# Shaping a nanobody against a bacterial cupin

The target is a cupin from Gammaproteobacteria: MIKPDTAVNWNAVDKEQLGDLIVRQIVHGDELMMVKLTMKAGAVVKHHSHPNEQMTYILKGKIRFTHGWEMEQSTVLCAGDVLHLAANVPHAAECLEDTVDLDVFTPSRRDWFAANGNDYFAQSAEAGHD

The starting binder is a nanobody: QVKLQESGGGLVQPGGSLRLSCASSVPDFEDYAFGWYRQAPGKQRELVAGILTNGSTKYADSVKGRFTISRDDAKNTVFLQMNSLTTEDTAVYYCNARRLARGRVLKYWGQGTQVTVSS

The two are predicted to dock like this:
Amino acid sequence: MIKPDTAVNWNAVDKEQLGDLIVRQIVHGDELMMVKLTMKAGAVVKHHSHPNEQMTYILKGKIRFTHGWEMEQSTVLCAGDVLHLAANVPHAAECLEDTVDLDVFTPSRRDWFAANGNDYFAQSAEAGHD
Amino acid sequence: QVKLQESGGGLVQPGGSLRLSCASSVPDFEDYAFGWYRQAPGKQRELVAGILTNGSTKYADSVKGRFTISRDDAKNTVFLQMNSLTTEDTAVYYCNARRLARGRVLKYWGQGTQVTVSS
Repeated sequence: MIKPDTAVNWNAVDKEQLGDLIVRQIVHGDELMMVKLTMKAGAVVKHHSHPNEQMTYILKGKIRFTHGWEMEQSTVLCAGDVLHLAANVPHAAECLEDTVDLDVFTPSRRDWFAANGNDYFAQSAEAGHD
Repeated sequence: QVKLQESGGGLVQPGGSLRLSCASSVPDFEDYAFGWYRQAPGKQRELVAGILTNGSTKYADSVKGRFTISRDDAKNTVFLQMNSLTTEDTAVYYCNARRLARGRVLKYWGQGTQVTVSS
């Protein structure tokens, strides 16, 4: 958690390598989390859901999202695009190019820090995902 | 040549239980989300239960509290435990697997297993 009422640059935020294709950086407060993902072409985020509402903003690159329990909707996002994912909506993603995105969650992904938490990036660290 | 094979169906009395299995030979089983669907005569196929790669589950309202979906990634098998069965549960039950890969959604279906609830 960052110190209240402070600024940080992403360059100073610890980088976590997730498999060969994804680097994750996390800045969070109590209720909000921002996640910067730097991903290579071909990186895959497996089909999953979480109770956190999510906004995904593409800073750079090109990425395909699917959403819904049957992957019934598919959207390609490019730099400048924002995708909203409601709580519990299942989704997956595949990078069509090297991609940098910013994911915003509310509430914070506390499950990523719990001892018995369900960090799907850690589960698939051997394969790419976001 | 995708290989989802359902088993465990059969005839059961109302109030009884069955456990369906879906054995899978898809490569990288842990990358797939799975679902159990059913189709009764004259009706559309409906999702009964789903399980995502991170273990998140969903159930149709008609089966909540009675059915449980689970997956065993080490055995490449998905299960549906069905308790407190009624005649309304009579249908062919299908296993489905899906994932995103190489810019497309890959989907696979099994051939189905019949469940008949009758006295």

The site combines the cupin's loop residues Lys46 to Ser49, Trp69 to Met71 and Pro90 with strand residues including Val44, Arg64, Thr66 and Ala92 to Glu94. All structures and binding effects here are computational estimates that only experiments could confirm. Each mutant is built on and compared with the template, the best design so far.

## 1. L52Y/R99Y/L100V

What does L52Y/R99Y/L100V do to CDR2 and CDR3? It is predicted to be severely damaging. In the template, binder Leu52 nestles among target His47, His48, Ser49, Trp69 and Pro90, binder Leu100 lies across the strands, and binder Arg99 only grazes target Met71. Tyrosine may be too bulky at 52, but the mutant cannot be placed reliably, and no single mutation can be blamed.

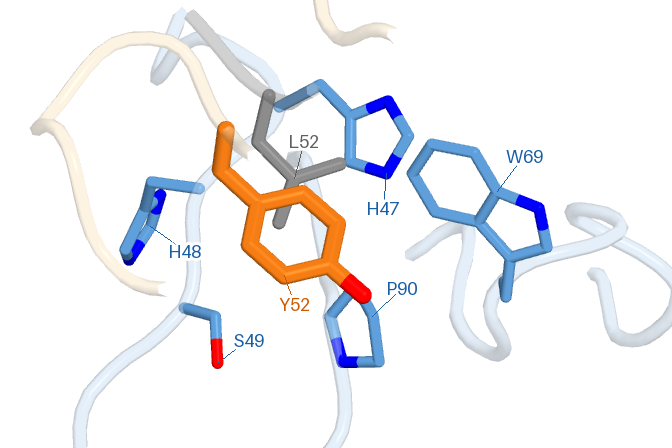
L52Y, with the old side chain gray, the new one orange, and target His47, His48, Ser49, Trp69 and Pro90 blue. Each close-up shows one of several predicted models, with close polar atoms joined by dashes; the discussion ignores those that don't recur across predictions.

## 2. L52D/R98I/R99L

How does L52D/R98I/R99L fare in the same loops? Predicted binding is greatly reduced, and no dependable complex emerges. Burying a charge at binder position 52 could be costly, as could removing binder Arg98, which hydrogen-bonds to the backbone of target Glu70.

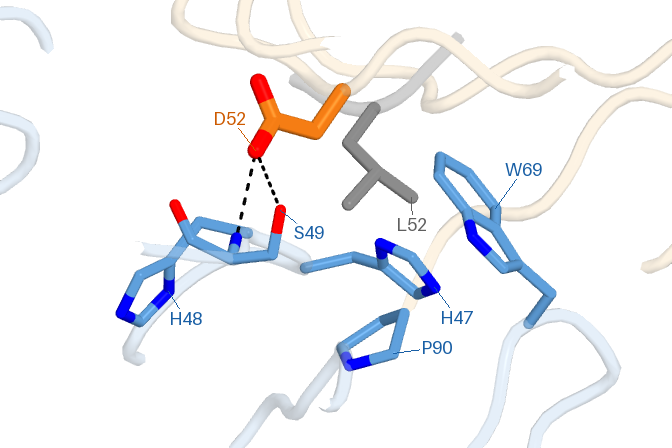
L52D among target His47, His48, Ser49, Trp69 and Pro90.

## 3. L52Q

And L52Q by itself? It is expected to reduce affinity sharply, again leaving the binding geometry uncertain. Glutamine is close to leucine in size but polar, so this isolated change suggests that the patch around target Trp69 and Pro90 needs a hydrophobic partner.

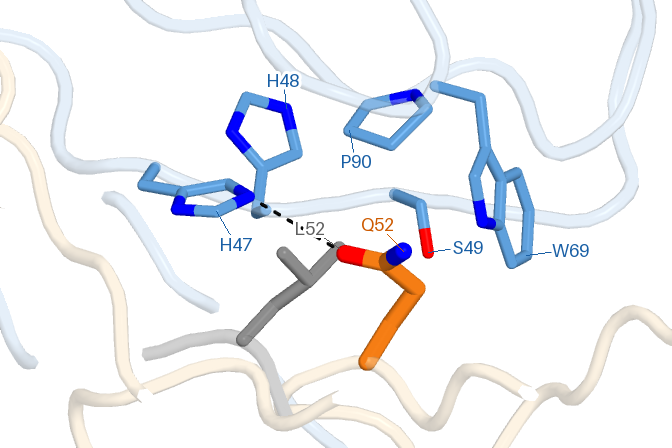
L52Q beside target His47 to Ser49, Trp69 and Pro90.

## 4. D31F/K107R

What follows from D31F/K107R, in CDR1 and CDR3? Predicted binding is greatly improved, and this mutant becomes the template. Binder Asp31 forms a salt bridge with target Lys46, whereas Phe31 rests against target Val44, Lys46, Ala122 and Ala125. Binder Lys107 hardly reaches target Glu70, whereas Arg107 hydrogen-bonds to the backbones of target Glu70 and Met71. Either gain may outweigh losing the salt bridge and a hydrogen bond from binder Asn54 to target Asn118.

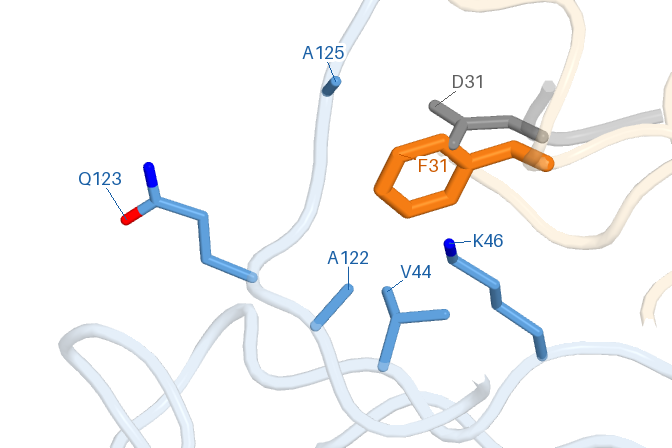
D31F with target Val44, Lys46, Ala122, Gln123 and Ala125.

## 5. R98A/R102L/V105I

What if R98A/R102L/V105I makes CDR3 less charged? The combination is predicted to be damaging. Binder Ile105 adds contact with target Thr66, but binder position 98 loses its hydrogen bond to the target's Trp69 backbone, and position 102 its salt bridge with target Glu126. Binder Arg107 also loses its bond to target Met71. The added packing apparently cannot repay these polar losses.

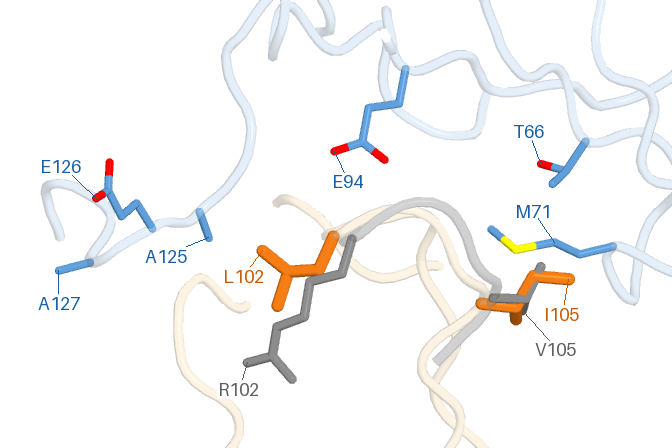
R102L and V105I with target residues including Thr66, Met71, Glu94 and Glu126.

## 6. R102I

What happens with R102I alone? Predicted binding is strongly reduced. The backbone hydrogen bond to target Glu94 survives, but the salt bridge with target Glu126 disappears, and binder Leu100 and Gly103 let go of target Arg64. The preceding mutant also lacks that salt bridge yet suffers less, so isoleucine's branching near the backbone may additionally disturb the loop.

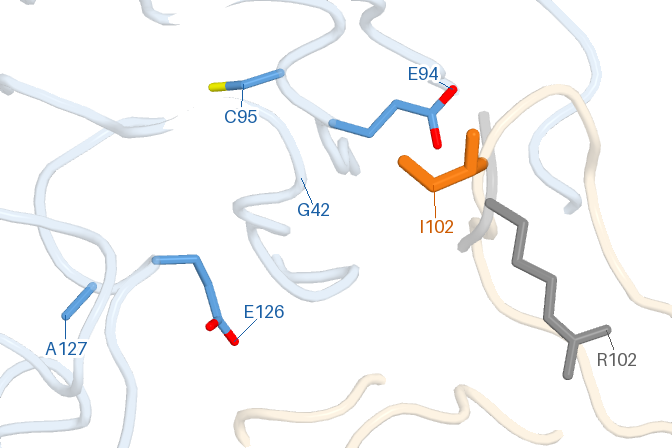
R102I near target Gly42, Glu94, Cys95, Glu126 and Ala127.

## 7. D28E/G103K/R104H

Where does D28E/G103K/R104H, spanning CDR1 and CDR3, lead? It is expected to reduce affinity. Binder Glu28 gains hydrogen bonds to target Ser124 and Ala125, and binder Lys103 reaches target Asp130, while position 104 stays marginal. However, binder Gly103's backbone bonds to target Arg64 and Glu94 are gone. Contacts with the target's tail may be worth less than those with its strands.

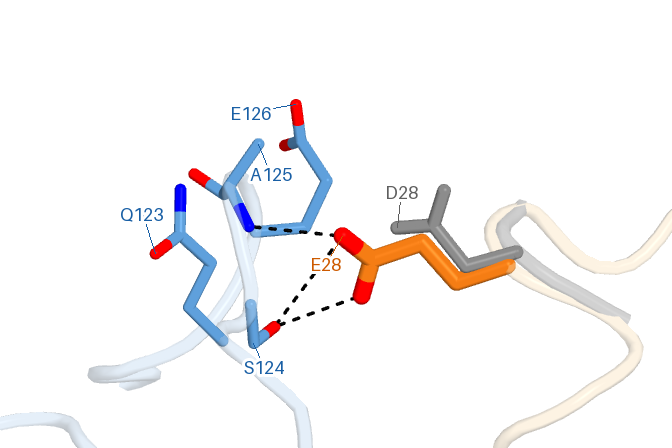
D28E alongside target Gln123, Ser124, Ala125 and Glu126.

## 8. D28I

How does CDR1 respond to the hydrophobic mutation D28I? This is predicted to be highly damaging. Binder Asp28 leans on target Ala125 in the template, but the mutant yields no trustworthy arrangement. That modest contact does not explain so large an effect.

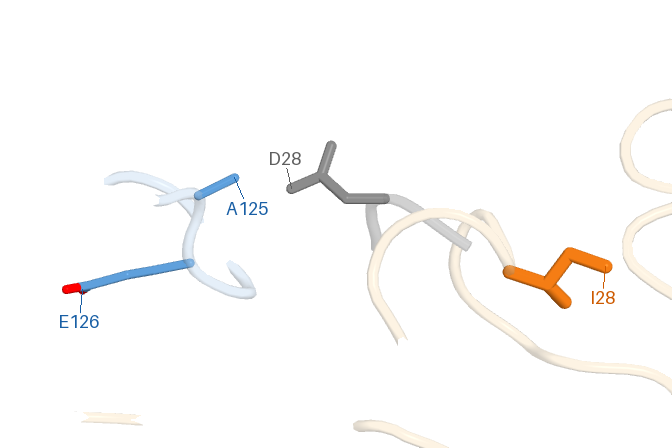
D28I laid onto the template's pose, with target Ala125 and Glu126.

## 9. A101D

What does an added charge, A101D, do in CDR3? Predicted binding is much reduced. Binder Ala101 merely brushes target Glu94, and aspartate brings a negative charge close to that carboxylate. Repulsion is the likely cause, showing how even a peripheral position can matter.

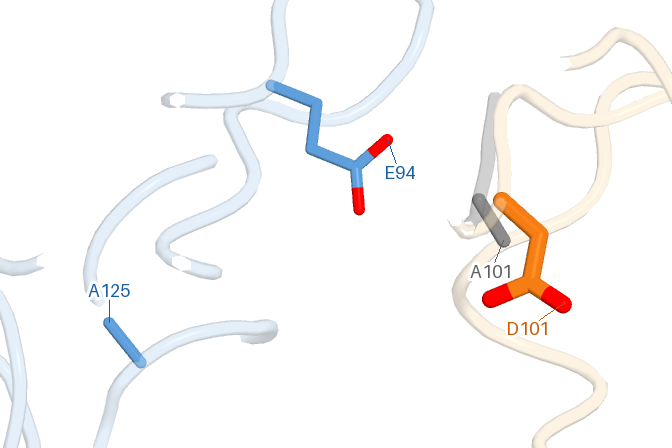
A101D with target Glu94 and Ala125.

## 10. E30D/N54D/S56N

What about the polar exchanges E30D/N54D/S56N in CDR1 and CDR2? They are predicted to be advantageous, and all enter the template. Binder Asp30 forms a salt bridge with target Lys46, which Glu30 scarcely meets. Binder Asp54 keeps the contacts with target His48 and Ser49, though not Tyr120, and binder Asn56 adds a bond to that serine's backbone. Binder framework Leu47 also settles against target Glu70. The credit cannot be divided among the mutations.

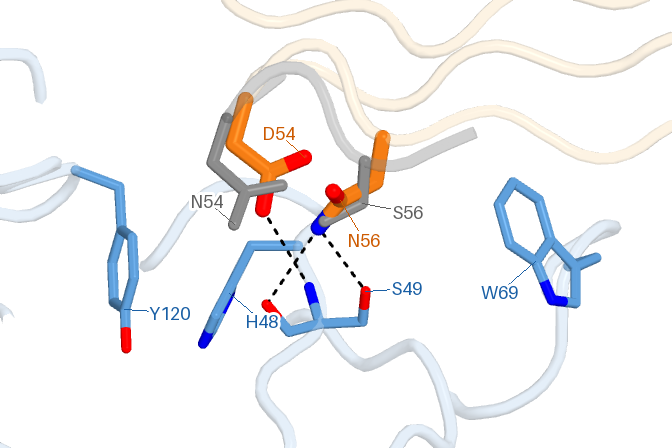
N54D and S56N with target His48, Ser49, Trp69 and Tyr120.

## 11. D28S

How does a small polar residue, D28S, behave in CDR1? It is predicted to be tolerated, with no clear gain, so the template keeps Asp28. That aspartate now sits near the like charge of target Glu126, while serine makes no lasting contact. The charge at 28 therefore seems dispensable in this template.

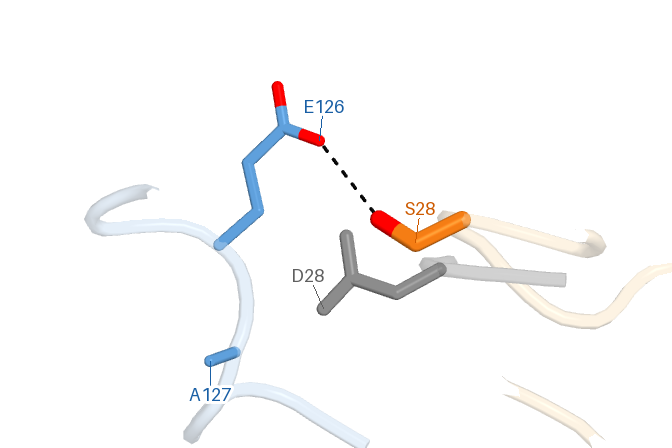
D28S near target Glu126 and Ala127.

## 12. A33S

What comes of adding a hydroxyl to CDR1 with A33S? It is expected to enhance affinity and is carried forward. Binder Ser33 preserves alanine's contact with target His47 and adds a hydrogen bond to it. The mutation stands alone, and that bond plausibly explains the gain.

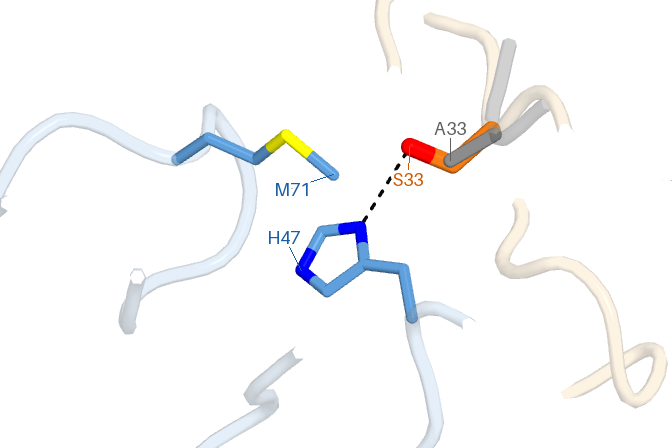
A33S with target His47 and Met71.

## 13. N56Y/A101I/V105L

What do the larger side chains of N56Y/A101I/V105L bring to CDR2 and CDR3? Predicted binding is sharply reduced. Binder Tyr56 touches target Ser49 but lacks asparagine's hydrogen bonds. Binder Ile101 remains peripheral, and binder Leu105 still meets target Met71. The lost bonds are a likely cause, although this mutant does not isolate them.

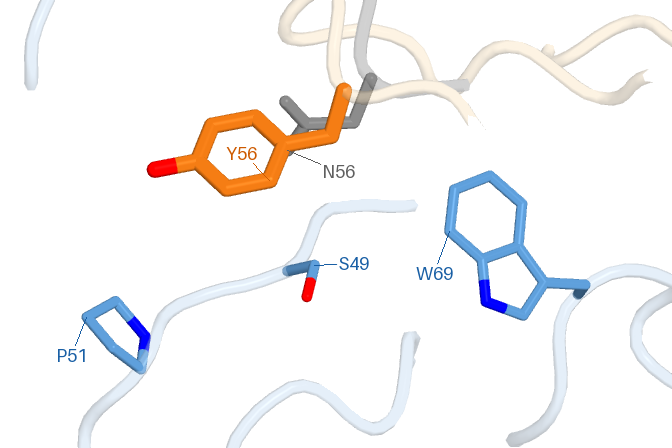
N56Y beside target Ser49, Pro51 and Trp69.

## 14. K58L

Does removing a CDR2 charge with K58L matter? Predicted binding is essentially unchanged, and the template keeps Lys58. Both side chains lie against target Trp69, suggesting that lysine contributes mainly through its hydrocarbon stem.

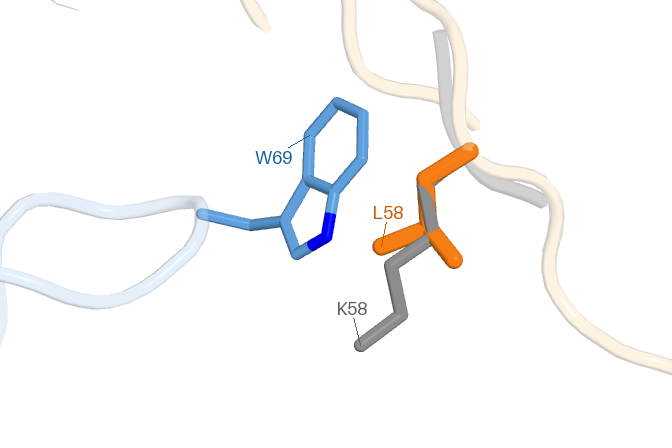
K58L with target Trp69.

## 15. T57I/L100M

What is the effect of T57I/L100M, in CDR2 and CDR3? The pair is predicted to be tolerated, without clear benefit, and is not adopted. Binder position 57 only skims target Trp69 either way. Binder Met100 retains leucine's contacts with target Arg64, Thr66 and Ala92 to Glu94 and also reaches target Met71, so either hydrophobic side chain appears to cover this surface.

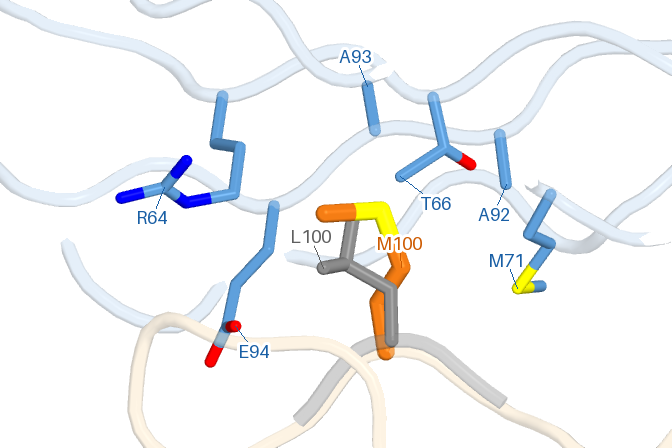
L100M with target Arg64, Thr66, Met71 and Ala92 to Glu94.

## What this cupin wants from a binder

The best design carries E30D/D31F/A33S/N54D/S56N/K107R, and its predicted binding is greatly improved over the start: QVKLQESGGGLVQPGGSLRLSCASSVPDFDFYSFGWYRQAPGKQRELVAGILTDGNTKYADSVKGRFTISRDDAKNTVFLQMNSLTTEDTAVYYCNARRLARGRVLRYWGQGTQVTVSS

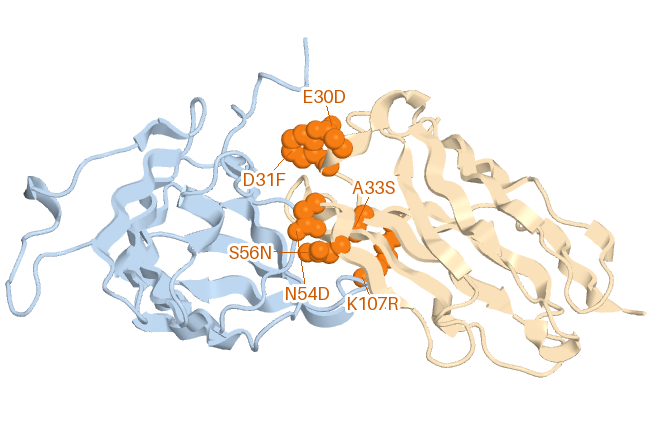
The final complex, with the target pale blue, the binder pale orange, and side chains that differ from the start as orange spheres.

The predictions favor hydrophobic anchors surrounded by well-placed polar groups. The anchors are binder Leu52 beside target Trp69 and Pro90, leucine or methionine at binder position 100 on the strands, and probably binder Phe31 against target Val44 and Lys46. Binder position 58 can offer target Trp69 either lysine or leucine.

Along the target's Lys46 to Ser49 loop, they favor short polar binder residues: Ser33 on its own evidence, and Asp30, Asp54 and Asn56 as a group. In CDR3, they favor Arg98 and Arg107 bonding to the backbone of target Trp69 to Met71, and the backbone of binder Arg102 and Gly103 bonding to the strands at target Glu94 and Arg64.

They argue against polar replacements for binder Leu52, isoleucine at binder positions 28 or 102, and an acid at 101 beside target Glu94. Less certainly, they also discourage trading established hydrogen bonds for extra bulk or for contacts with the target's tail.